# Substitutions in a minibinder against an FMN reductase-like protein

The target was an NADPH-dependent FMN reductase-like domain-containing protein.

Target sequence: MKAFQSCLQRSIVMKATALVVSARKHGNCYDFAQFVLDNCKTQGIETELINFYDHTITPCQGCDYECIQRLDPHKAENAPCPIQDDVRMIWEKTWQSEILFLFVPNYGGTPPALWGAFSERSQAFFRQAPVEKLKKSVVSAVLLVSPHQSSGAPWALSFMGDEVKGMDRKVVGFEVINPPEFMDEYTFHPLIQDAEIQRRLLYVTEKTWHAAKKLNNQ

Starting binder sequence: MDIKLFILYSYAIEFIISNHINVQEQLEDPDPEVVRRIYEKYKDVFESEEQVLAAIEFAKYHLLN

This is the structural model for those sequences.
Amino acid sequence: MKAFQSCLQRSIVMKATALVVSARKHGNCYDFAQFVLDNCKTQGIETELINFYDHTITPCQGCDYECIQRLDPHKAENAPCPIQDDVRMIWEKTWQSEILFLFVPNYGGTPPALWGAFSERSQAFFRQAPVEKLKKSVVSAVLLVSPHQSSGAPWALSFMGDEVKGMDRKVVGFEVINPPEFMDEYTFHPLIQDAEIQRRLLYVTEKTWHAAKKLNNQ
Amino acid sequence: MDIKLFILYSYAIEFIISNHINVQEQLEDPDPEVVRRIYEKYKDVFESEEQVLAAIEFAKYHLLN
Repeated sequence: MKAFQSCLQRSIVMKATALVVSARKHGNCYDFAQFVLDNCKTQGIETELINFYDHTITPCQGCDYECIQRLDPHKAENAPCPIQDDVRMIWEKTWQSEILFLFVPNYGGTPPALWGAFSERSQAFFRQAPVEKLKKSVVSAVLLVSPHQSSGAPWALSFMGDEVKGMDRKVVGFEVINPPEFMDEYTFHPLIQDAEIQRRLLYVTEKTWHAAKKLNNQ
Repeated sequence: MDIKLFILYSYAIEFIISNHINVQEQLEDPDPEVVRRIYEKYKDVFESEEQVLAAIEFAKYHLLN
């Protein structure tokens, strides 16, 4: 009885996972993620931050277990990727959450390379995704961009839009944070201290957990 | 995908970002003044303010669900 009740209590409490994709482990994207998750905690939401650069994330190696070649009827649904790294664990942790936040810097019109490695490896795991659970879940992204016009920001935004739509979740928000005008030196400045940036992060955060509550009848 | 709309999207979004205007808010409820400013800056790209608004609506459809 207690173990059964504990499982029911866990399923009632929502969880938010933040993926921090920046090569700077404790830079602005990390600070944004902590701020967002701290807001979620005030709402009784369990939180987890996964910093990509604390993990081993290997790009696809084109091995004999390629997901397209998983037509073996004995392995078709459960054939694992043979790469022994953290990619599977990260995907599985995202599936445990009703709320997913992505914190992604713009690296010249694309996300950082580790995002590409993580995303392309999803082909090995998508048949294991809990699609019915994910339909009741949400995703929002926070992009950190350069203020100047040659940054490729519209392309990075479109790229991440396509990436998040593939997650079987409701896409709630795309917040785009740029340094205030005349602030190229703010690349290394703690942008989280800016009140307007805090307001924008709170706006997308609140929309996101509100949508998650609505989808889960809370 | 409509390639012309994607090109127009890029100009509109670049303006919004470069001027520190909130992208999320413009996708949800475009400000007529922002639409006008984009058109005025890019008259050689956009045929009208209505076309600017269409580019922003394309962005909403492309990014959100």

All structures and effects on binding were computed with a model, and none was measured.

## The first helix and the helices beyond it

In trial 1, leucine in place of Tyr9 was predicted to impair binding. The tyrosine, in the binder's first helix, had rested against target Pro154 and Ser158 and hydrogen-bonded to the Pro154 backbone. Branched leucine may have fitted poorly, but the variant could not be placed reliably, leaving the cause uncertain. The starting design remained the incumbent, the best so far.

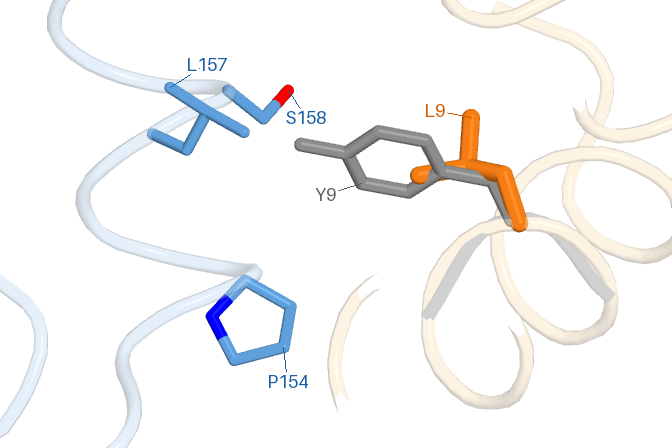
Leucine (orange) in place of binder Tyr9 (gray), with target Pro154, Leu157 and Ser158 in blue. Only one of the repeated predictions is pictured each time, with dashes for its possible hydrogen bonds; the text follows the consensus of the predictions, so the two can differ.

Trial 2 combined tyrosine in place of Ile21, leucine in place of Glu28 and phenylalanine in place of Leu63, and was predicted to impair binding severely. Binder Ile21 had only grazed target Arg200, but Glu28 had formed a hydrogen bond with target Tyr203 and a salt bridge with Lys207, and binder Leu63 had nestled against target Leu157 and Phe174. Lost charge pairing or crowding was plausible, although without a dependable structure no single substitution could be blamed.

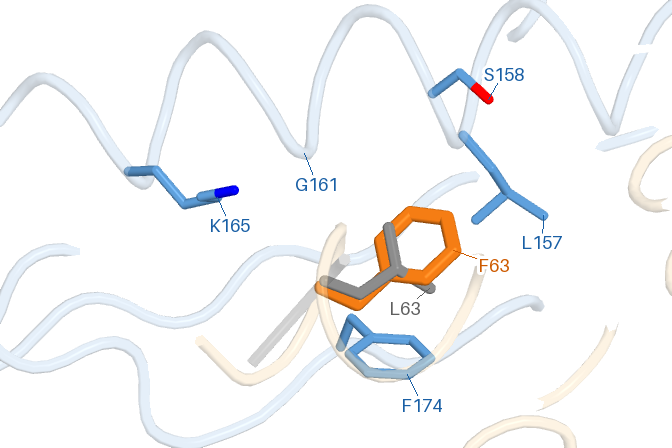
Phenylalanine in place of binder Leu63, with target Leu157, Ser158, Gly161, Lys165 and Phe174.

Leucine in place of Ser10, in trial 3, was predicted to improve binding. Where the serine had scarcely reached target Pro154, leucine lay against both Pro154 and Trp155. The larger, nonpolar side chain probably shielded these rings from water more fully. This variant became the incumbent.

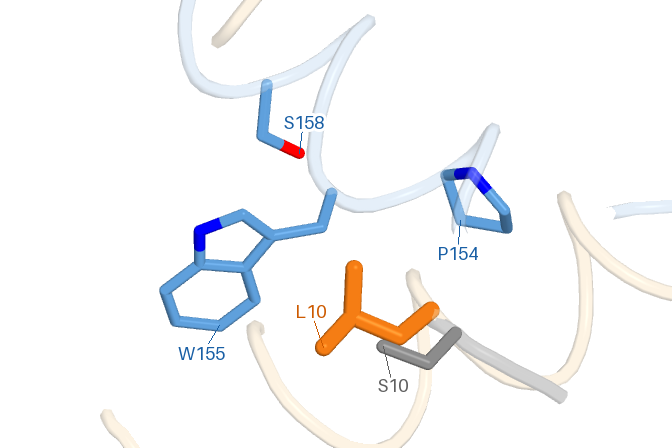
Leucine in place of binder Ser10, with target Pro154, Trp155 and Ser158.

## Around the loop between the first and second helices

Trial 4 put serine in place of Glu14, tyrosine in place of Val23 and valine in place of Asn65, a set predicted to impair binding greatly. Binder Glu14 had merely brushed target Ser150 and Pro154, whereas Val23 had sat against target Val176, and binder Asn65 had touched target Lys170 and hydrogen-bonded to the Val171 backbone. Tyrosine may have been too bulky, but the modelled complex was too uncertain to tell.

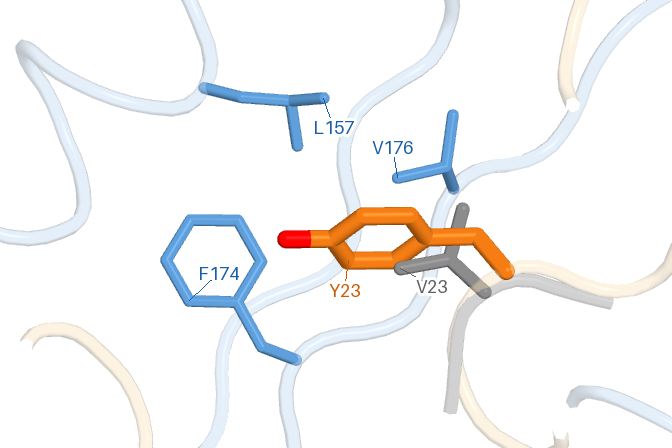
Tyrosine in place of binder Val23, with target Leu157, Phe174 and Val176.

In trial 5, asparagine in place of His20 left predicted binding about the same. The histidine's contacts with target Asn178 and Pro180 disappeared, while asparagine added a side-chain hydrogen bond to target Arg200, and binder Asn22 gained one to target Glu175. Gains and losses may have cancelled, and His20 stayed.

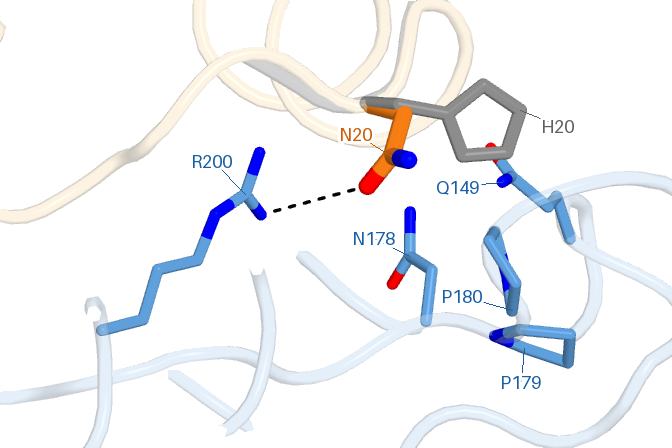
Asparagine in place of binder His20, with target Gln149, Asn178, Pro179, Pro180 and Arg200.

Trial 6, with isoleucine in place of Phe6, aspartate in place of Glu14 and leucine in place of Val23, was predicted to impair binding sharply. The phenylalanine had covered target Trp155 and Ser158, but isoleucine found no lasting partner. Aspartate leaned on target Pro154, and leucine met target Leu157 instead of Val176. Binder Gln24 and His62 also lost packing, suggesting a wider disturbance that could not be traced to one substitution.

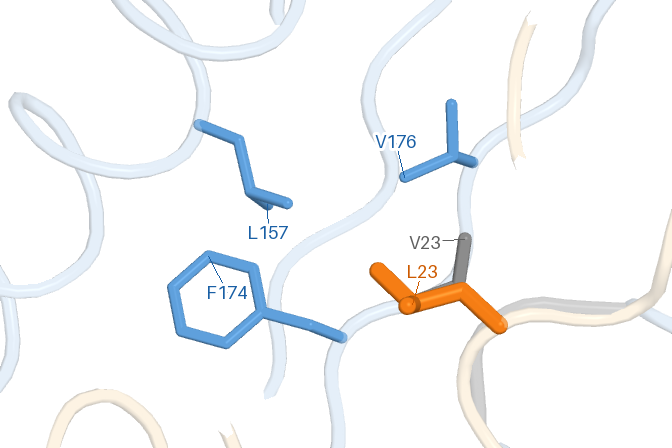
Leucine in place of binder Val23, with target Leu157, Phe174 and Val176.

Serine in place of Asn22, in trial 7, was predicted to improve binding greatly. Serine preserved the contact with target Arg200 and added a hydrogen bond to target Glu175. The backbones of binder Val23 and Gln24 also gained hydrogen bonds, to target Glu175 and the Phe174 backbone respectively. The shorter side chain probably let the start of the second helix settle against this target strand. Ser22 joined Leu10 in the incumbent.

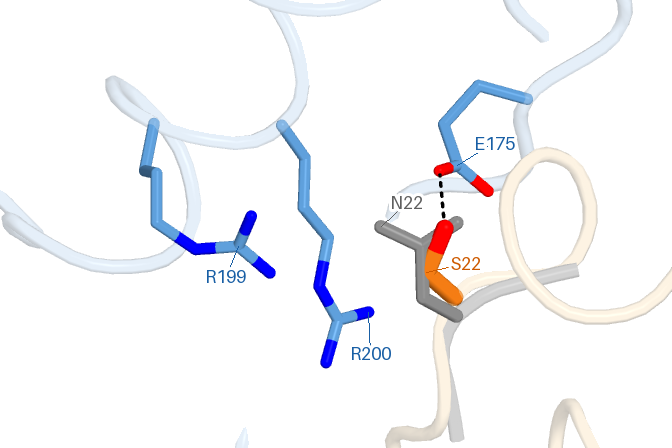
Serine in place of binder Asn22, with target Glu175, Arg199 and Arg200.

## Along the target helix from Pro154 to Lys165

In trial 8, methionine in place of Tyr9 made little difference to predicted binding. Methionine only skimmed target Ser158, giving up the tyrosine's packing and its hydrogen bonds to the Pro154 and Ser158 backbones, while binder Ile13 gained contact with target Leu157. Those bonds therefore seemed dispensable, and flexible methionine perhaps fitted where leucine had not. The incumbent was unchanged.

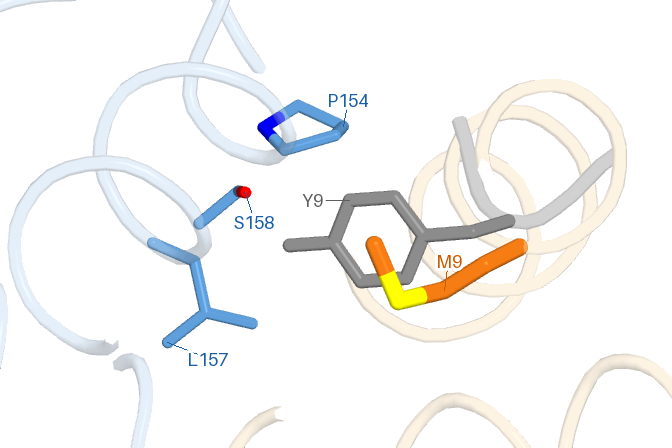
Methionine in place of binder Tyr9, with target Pro154, Leu157 and Ser158.

Trial 9, proline in place of Leu63, was predicted to impair binding severely. Proline touched target Gly161 and abandoned the leucine's hydrophobic partners, target Leu157 and Phe174. Lacking a backbone amide hydrogen, it may also have distorted the end of the binder's fourth helix.

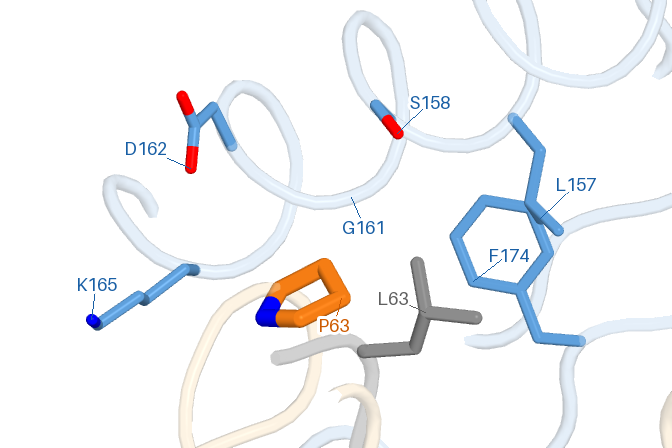
Proline in place of binder Leu63, with target Leu157, Ser158, Gly161, Asp162, Lys165 and Phe174.

With lysine in place of His62, in trial 10, predicted binding hardly moved. Lysine kept the histidine's hydrogen bond and packing with target Ser158 and added a salt bridge to target Asp162. Such pairs often yield little at a surface, where water already stabilizes both charges, and that may have applied here.

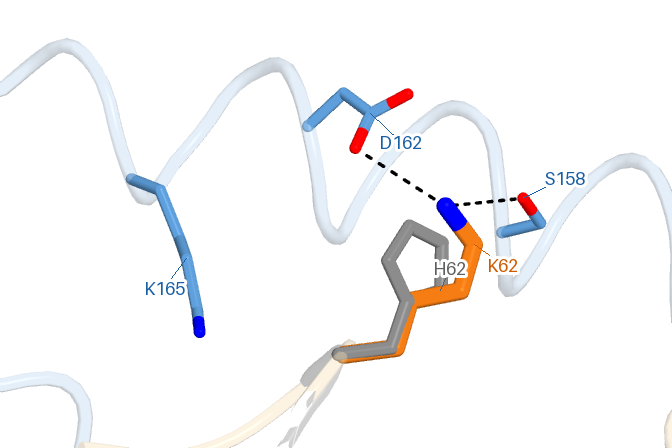
Lysine in place of binder His62, with target Ser158, Asp162 and Lys165.

Trial 11 put arginine in place of His62 and was likewise predicted to be neutral. Arginine also hydrogen-bonded to target Ser158 and paired with Asp162, reinforcing the inference that a positive charge here brought no net benefit. The incumbent retained histidine.

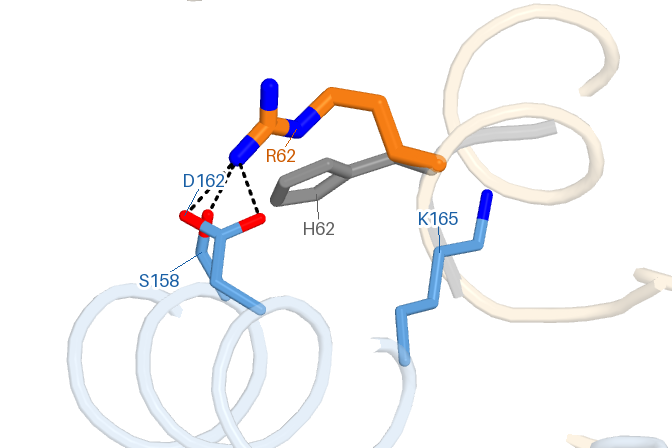
Arginine in place of binder His62, with target Ser158, Asp162 and Lys165.

Glutamate in place of Tyr61, in trial 12, left predicted binding essentially unchanged. Both residues hydrogen-bonded to target Lys165 through their backbone, which probably explained why the side chain mattered so little. The substitution was not carried forward.

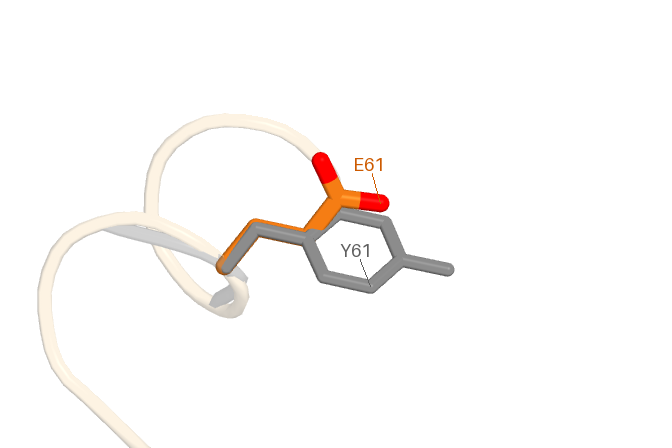
Glutamate in place of binder Tyr61, with no target residue near enough to be drawn.

Trial 13 combined lysine in place of Phe6, methionine in place of Tyr9 and tyrosine in place of Ile13, and was predicted to improve binding. Lysine exchanged contact with target Trp155 and Ser158 for a salt bridge to Asp162. Methionine again made only glancing contact, but the new tyrosine spanned target Pro154, Leu157 and Ser158, where isoleucine had reached only Pro154. Binder Val23 also reached target Leu157, and binder His62 moved its hydrogen bond from target Ser158 to Asp162.

The ring at binder position 13 may have taken over the surface vacated by Tyr9, although its contribution was not isolated. All three substitutions entered the incumbent.

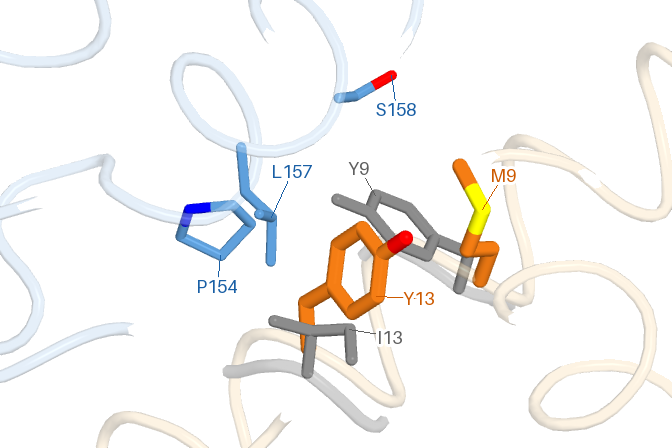
Tyrosine in place of binder Ile13 and methionine in place of Tyr9, with target Pro154, Leu157 and Ser158.

## The target strand around Phe174

In trial 14, arginine in place of Gln24 was predicted to impair binding greatly. Glutamine had hydrogen-bonded to the backbones of target Val172 and Phe174 while fitting against Gly173, Tyr203 and Val204. Arginine formed a salt bridge with target Glu175, but lost those hydrogen bonds and brought its charge near target Arg200. The lost bonds and the repulsion probably outweighed the new pairing.

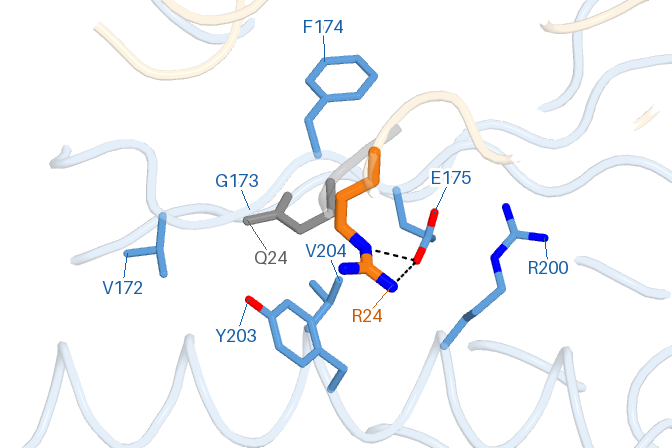
Arginine in place of binder Gln24, with target Val172, Gly173, Phe174, Glu175, Arg200, Tyr203 and Val204.

Phenylalanine in place of Leu64, in trial 15, had no clear effect on predicted binding. The ring extended the leucine's contacts with target Val171 and Gly173 to Val172 and Phe174. However, binder Tyr61 and Asn65 lost their hydrogen bonds to target Lys165 and Val171 respectively, perhaps offsetting the added packing. Leu64 stayed.

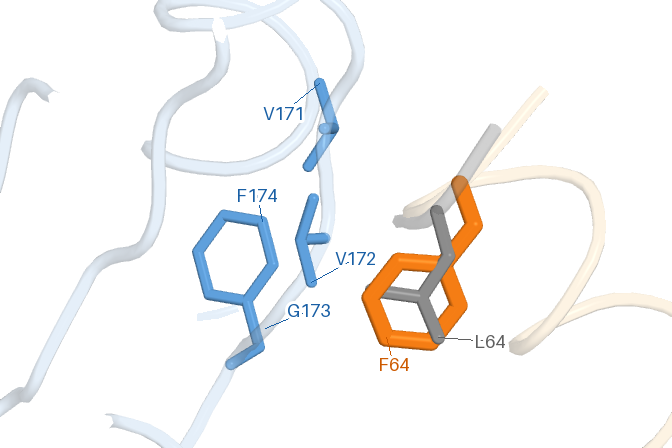
Phenylalanine in place of binder Leu64, with target Val171, Val172, Gly173 and Phe174.

## The interface as a whole

The best design was the incumbent from trial 13, carrying Lys6, Met9, Leu10, Tyr13 and Ser22. Its interface was modelled with confidence, and it was predicted to bind far better than the start.

Final binder sequence: MDIKLKILMLYAYEFIISNHISVQEQLEDPDPEVVRRIYEKYKDVFESEEQVLAAIEFAKYHLLN

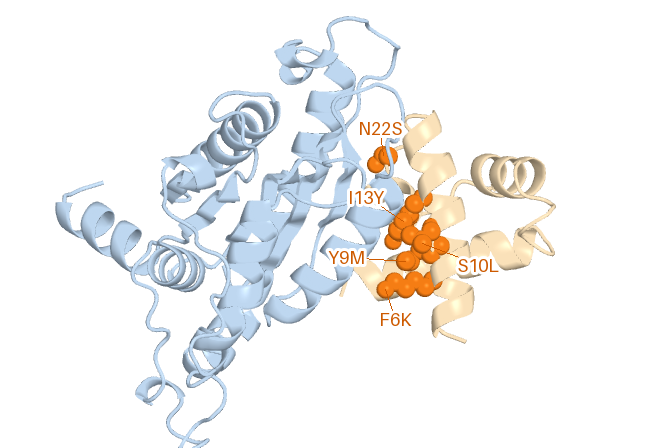
The final complex, with the target pale blue, the binder pale orange and side chains that differ from the start as orange spheres.

The predictions favored nonpolar cover for the target helix around Pro154, with leucine at binder position 10 and, in combination with Lys6 and Met9, tyrosine at 13. Along the target strand they favored a small hydrogen-bonding serine at binder position 22 and a neutral glutamine at 24 that reached the target backbone. Leucine at binder position 63 bridged the two regions through target Leu157 and Phe174. Keeping compact Val23 and acidic Glu28 in the binder also appeared prudent, although these were replaced only alongside other residues.

The predictions disfavored leucine at binder position 9 and, more strongly, arginine at 24 and proline at 63. Positive charge at 62 and extra bulk at 64 added contacts without improving predicted binding.